# Design review: a minibinder against translation initiation factor 1A

## The starting interface

The target was translation initiation factor 1A, and the binder was a helical miniprotein of 71 residues. All structures and outcomes here were computed, and none was checked by experiment.

Target sequence: MAEGDENITNASGEEQQGMRKVKLPKKEQNEMFAVVSKLLGANKILAICQDSKERNCRIPGRMKKRIWLREGDLIIIKIWDFQPTKADVVWRYSNTQKHYLANRGYLKGLPI

Starting binder sequence: SMYEYLYDYFYNKYMYRVNRGKSRDQIYADMADLLLEYFMDYEPYMDEEDEDDFDEVNQEMHDLVMAYEGQ

The binder sat on the target mainly through helices 2 and 3. Its Tyr28, Met31, Ala32 and Leu35 in helix 2, with Met61, His62 and Val65 in helix 3, surrounded Trp68 in a target loop, to which binder Asn58 also hydrogen-bonded. Binder Leu36 lay against the target strand running from Trp91 to Tyr93. Salt bridges joined binder Asp33 to target Arg92, binder Glu51 to target Arg62 and Arg66, and binder Asp55 to that same Arg66.

Each design was made from, and compared with, the best binder so far, called the template. All mutations were in the binder.

## The helix faces around target Trp68 and Arg92

The first design combined Asp55Ala and Met61Phe in helix 3 and ranked lower than the starting template. Ala55 still touched target Lys65 but gave up the salt bridge to Arg66, and binder Asn58 lost its hydrogen bond to that arginine's backbone. Phe61 rested on target Trp68 as methionine had. The missing charge pair was a plausible cause, though the mutations were not separated.

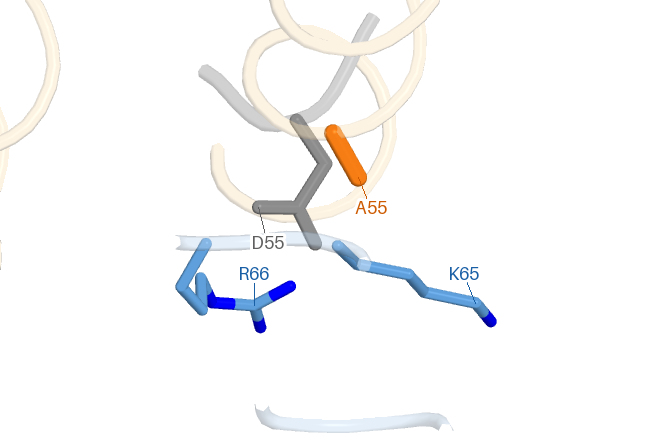
Asp55Ala beside target Lys65 and Arg66, with the old side chain in gray, the new one in orange and target residues in blue. Here and below, any dashes link polar atoms that lie close in one sampled model; the text goes by what most predictions agree on, which may be fewer bonds.

Ala29Asp, in helix 2, was computed to be favorable and became the template. Alanine had only grazed target Arg70, whereas aspartate formed a salt bridge with target Arg92, lay against Ser94 and Asn95, and hydrogen-bonded to the Asn95 backbone. The binder shifted: its Asp33 surrendered the same salt bridge and backbone bond, its Glu37 lost a hydrogen bond to target Ser94, and its Asp25 paired with target Arg70. The new arrangement probably matched acids to arginines better.

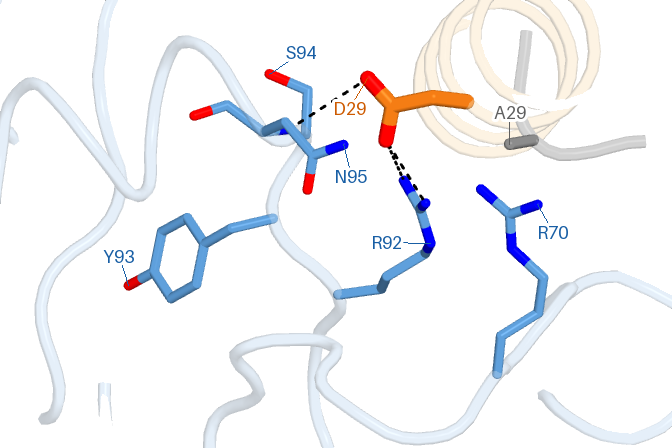
Ala29Asp with target Arg70, Arg92, Tyr93, Ser94 and Asn95.

Pairing Ala32His with Met40Glu in helix 2 gave a design that ranked far lower. In the template, Ala32 had nestled against target Trp68 and Arg92, and Met40 against target Arg62 and Trp91. The mutant could not be placed reliably, so crowding by the histidine ring remained only a possible explanation.

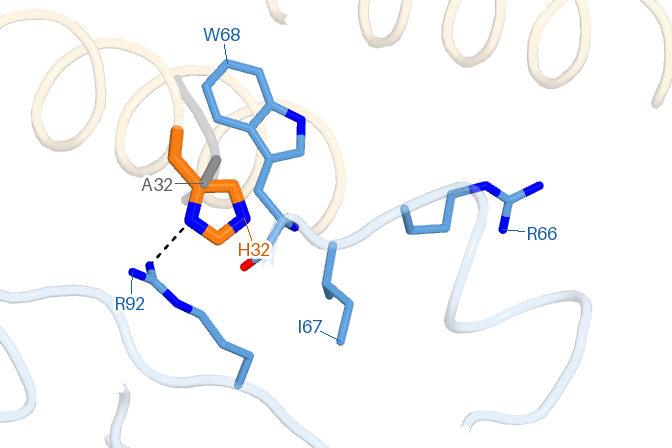
Ala32His with target Arg66, Ile67, Trp68 and Arg92.

Asn19Glu, in helix 1, left the ranking essentially unchanged and was not kept. Neither side chain made lasting contact with the target, which probably left the added charge little to act on.

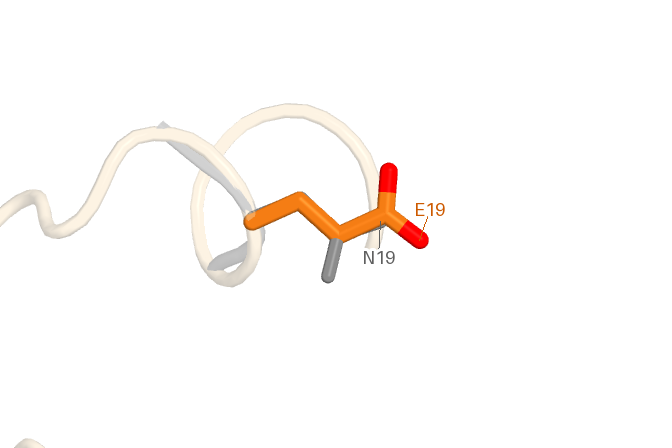
Asn19Glu, with the old binder overlaid on the new pose and no target residue near enough to draw.

Ala32Asn together with Met40Glu was computed to be unfavorable. Asn32 stayed on target Trp68 and hydrogen-bonded to its backbone but no longer touched Arg92, while Glu40 hydrogen-bonded to target Trp91 and Gln97. The binder moved, its Asp29 switching to target Arg70 and its Asp33 reclaiming target Arg92 and the Asn95 backbone. A larger residue at position 32 may have undone the seating gained with Asp29.

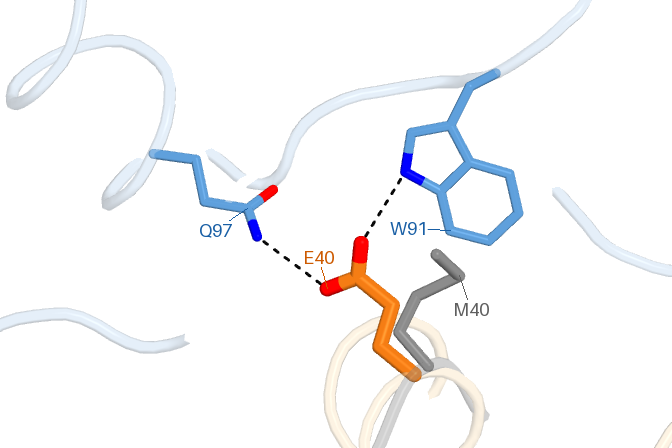
Met40Glu with target Trp91 and Gln97, the old binder overlaid on the new pose.

## The basic patches at target Arg62, Arg66 and Arg70

With Asp30Glu and Met40Glu, both in helix 2, the design ranked higher, and both mutations entered the template. Position 30 had no persistent target contact before or after. Glu40 kept methionine's contact with target Trp91 and added salt bridges to Lys23 and Arg62, while binder Glu43 lost its own bridge to that arginine. Binder Leu36 also reached target Met63, and binder Phe39 reached target Arg62. The contacts suggested Glu40 as the source of the gain, and position 32 as the trouble in the earlier pairings, but no design isolated either.

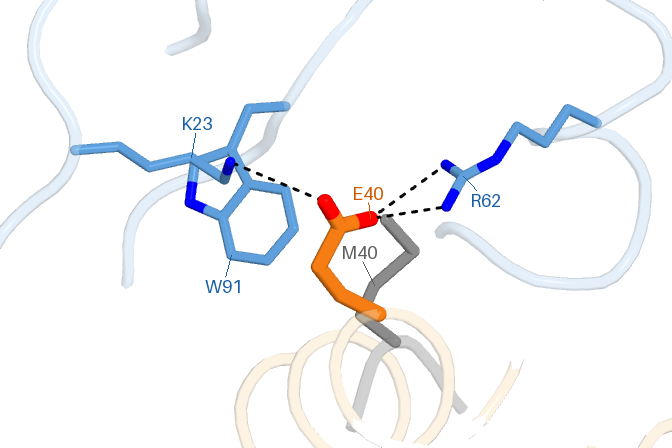
Met40Glu with target Lys23, Arg62 and Trp91.

The charge reversal Glu43Lys, in helix 2, was computed to be strongly unfavorable. Glutamate had only brushed target Arg62, and lysine found no steady partner. The pose shifted, and although new salt bridges appeared elsewhere, binder Ala32 came off target Arg92 and binder Leu36 off target Met63. Repulsion between lysine and this basic patch was a likely reason.

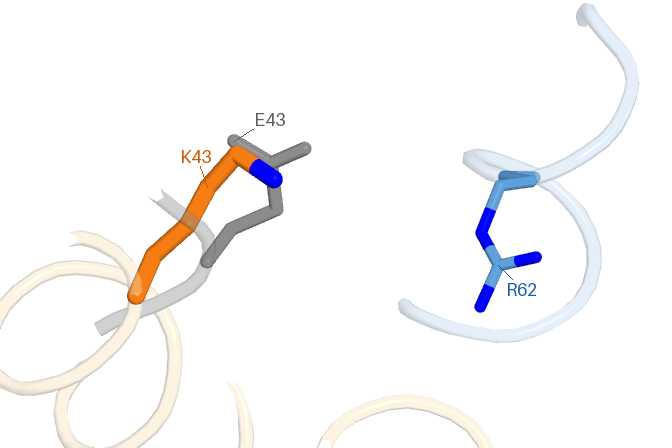
Glu43Lys with target Arg62.

A design carrying Glu51Gln and Asn58Asp in helix 3 ranked far below the template. Gln51 lost the salt bridge to target Arg66. Asp58 touched that arginine and still hydrogen-bonded to target Trp68, but the bond to the Lys65 backbone disappeared, presumably because aspartate lacks asparagine's amide donor. The binder also moved, drawing its Asp29 away from target Ser94 and Asn95. Either mutation could have been responsible.

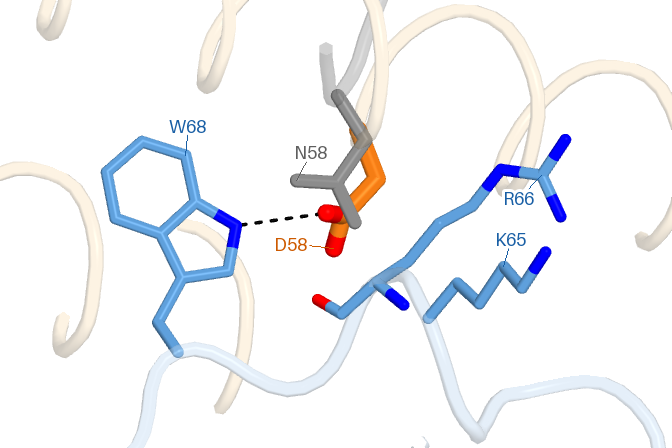
Asn58Asp with target Lys65, Arg66 and Trp68.

Leu34Ile in helix 2, combined with Asp55Ala in helix 3, also ranked far lower. Leu34 had made no regular target contact, whereas Asp55 had touched target Lys65 and paired with Arg66. No dependable pose emerged for the mutant. Both designs containing Ala55 had now lost ground, which suggested a need for the acid, although a β-branched isoleucine might also have strained helix 2.

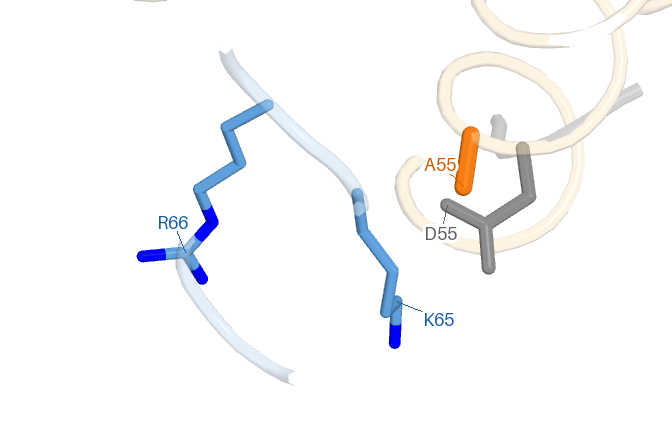
Asp55Ala with target Lys65 and Arg66.

Asp25Ser, early in helix 2, was computed to be highly unfavorable. Serine hydrogen-bonded to target Arg70 but could not reproduce aspartate's salt bridge. In the altered pose, binder Asp29 turned to that arginine and left target Arg92, Ser94 and Asn95. Asp25 may therefore have served partly by occupying target Arg70, leaving binder Asp29 free for its other partners.

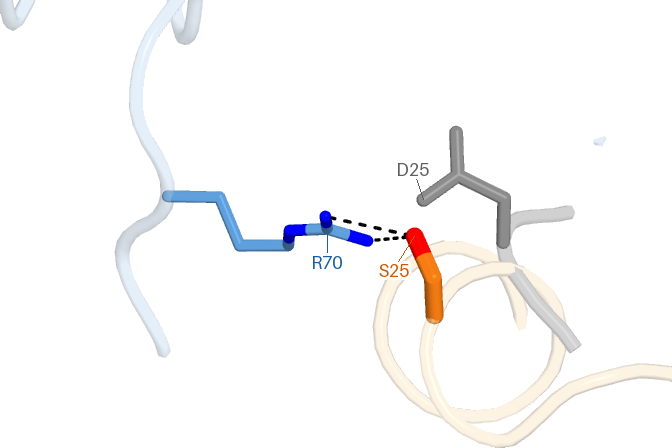
Asp25Ser with target Arg70.

## Helix 1 and the edge at target Ser94

Lys13Arg and Tyr16Lys, made together in helix 1, ranked about level with the template and were not adopted. Lys13 had formed a salt bridge with target Glu3, which arginine did not maintain. Position 16 had no stable contact in either the template or the mutant. The link to the target's N-terminus thus appeared dispensable.

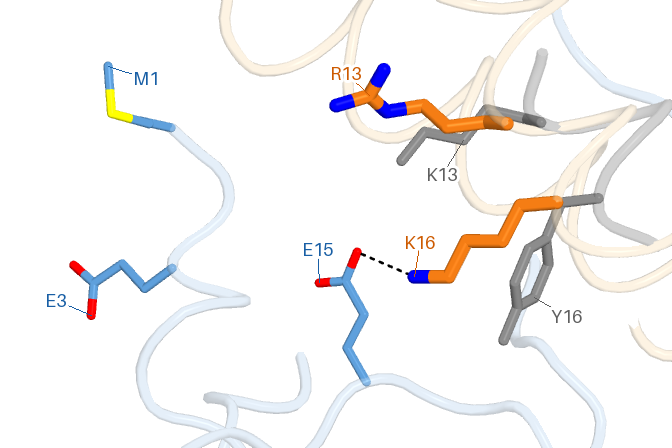
Lys13Arg and Tyr16Lys with target Met1, Glu3 and Glu15.

Asp33Asn, in helix 2, ranked higher and was carried forward. Both side chains leaned on target Ser94, and the only change noted elsewhere was the loss of the bridge between binder Lys13 and target Glu3, so the contacts did not explain the gain. With binder Asp29 now holding target Arg92, a neutral residue one turn along the helix may have eased repulsion between the binder's acids.

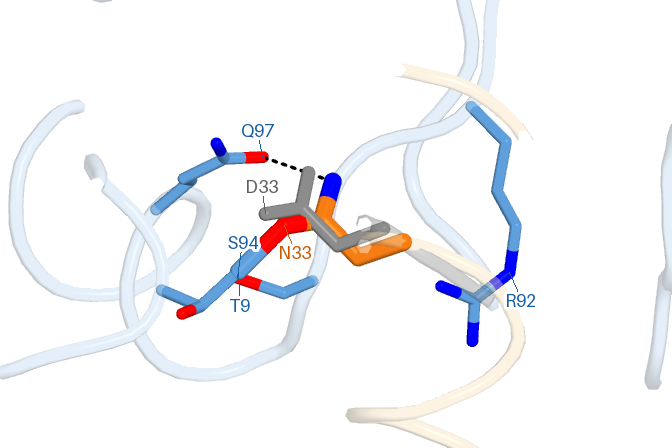
Asp33Asn with target Thr9, Arg92, Ser94 and Gln97.

## The contacts around target Arg66 and Trp91

Phe39Tyr, in helix 2, was computed to be roughly neutral, and the template kept phenylalanine. Either ring lay against target Arg62 and Arg66. Tyrosine added a hydrogen bond to the latter, perhaps worth little more than the bonds to water it replaced.

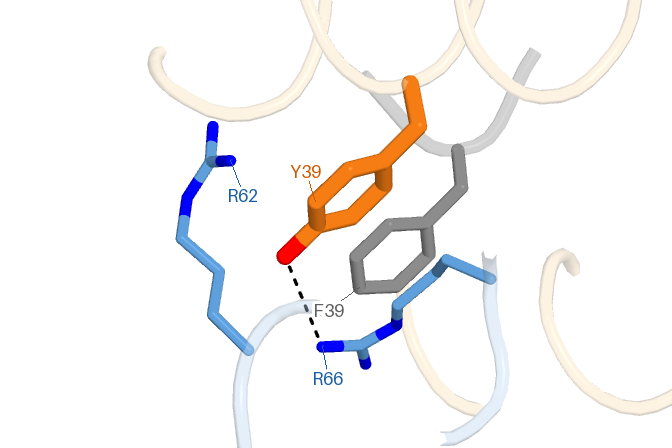
Phe39Tyr with target Arg62 and Arg66.

Glu37Thr, in the same helix, made no appreciable difference to the ranking and was set aside. Glutamate had touched target Trp91 and hydrogen-bonded to Gln97, while threonine met target Arg20 instead. Either these contacts mattered little or the exchange was about even.

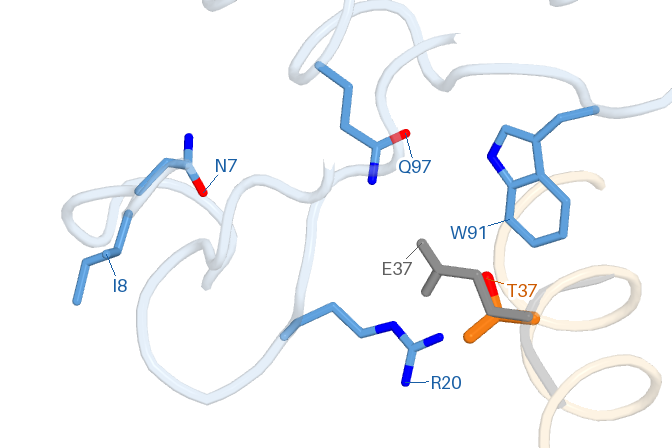
Glu37Thr with target Asn7, Ile8, Arg20, Trp91 and Gln97.

With Asn58Glu in helix 3, the design ranked much lower. Glutamate kept a hydrogen bond to target Trp68 and gained a salt bridge to Arg66, but lost the bond to the Lys65 backbone. Meanwhile, binder Glu51 lost its bridge to target Arg66, and binder Leu36 came away from target Met63 and Ile67. Both acids tried at position 58 had forfeited the backbone bond, suggesting that the site needed an amide donor more than another charge.

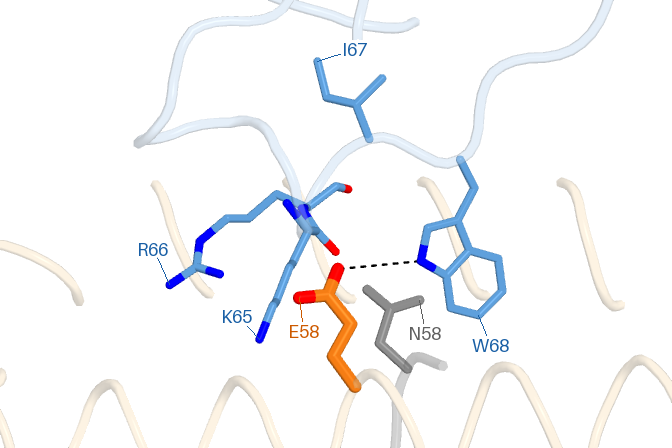
Asn58Glu with target Lys65, Arg66, Ile67 and Trp68.

Glu40Asp, in helix 2, ranked on a par with the template, which retained glutamate. The shorter acid preserved the salt bridges to target Lys23 and Arg62 and the contact with Trp91, so charge seemed to matter more here than reach.

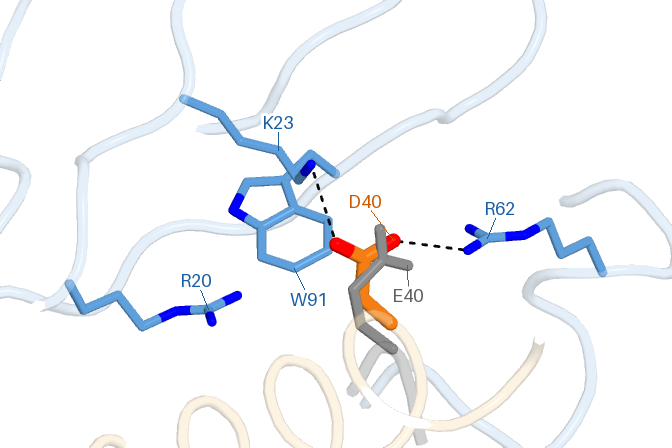
Glu40Asp with target Arg20, Lys23, Arg62 and Trp91.

## The whole interface

The best design carried Ala29Asp, Asp30Glu, Asp33Asn and Met40Glu, all in helix 2. It ranked far higher than the starting binder, and its interface was predicted with confidence.

Final binder sequence: SMYEYLYDYFYNKYMYRVNRGKSRDQIYDEMANLLLEYFEDYEPYMDEEDEDDFDEVNQEMHDLVMAYEGQ

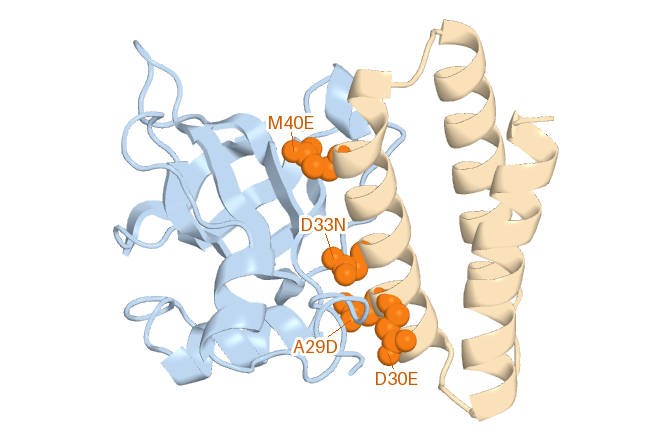
The final complex, with the target in pale blue, the binder in pale orange and the side chains that differ from the start as orange spheres.

The predictions favored a largely nonpolar center bordered by acids. Binder Tyr28, Met31, Ala32, Leu35, Met61, His62 and Val65 enclosed target Trp68, and binder Leu36 sat among target Met63, Ile67, Trp91 and Arg92, although most of this center was never varied. The preferred binder acids were at position 25 for target Arg70, at 29 for target Arg92, and probably at 40 for target Lys23 and Arg62, where either length served. Acids at 51 and 55 for target Arg66, and a small residue at 32, were supported only by paired mutations. Neutral asparagine was favored at 33 and 58. Position 39 accepted phenylalanine or tyrosine, and position 37 and the helix 1 sites tolerated the changes tried.

The predictions argued against bulk at binder position 32, a positive charge at 43, an acid at 58, and removing the acids that faced target Arg66 and Arg70. On this basic surface, added negative charge fared best where it found a partner while preserving the packing and backbone hydrogen bonding around it.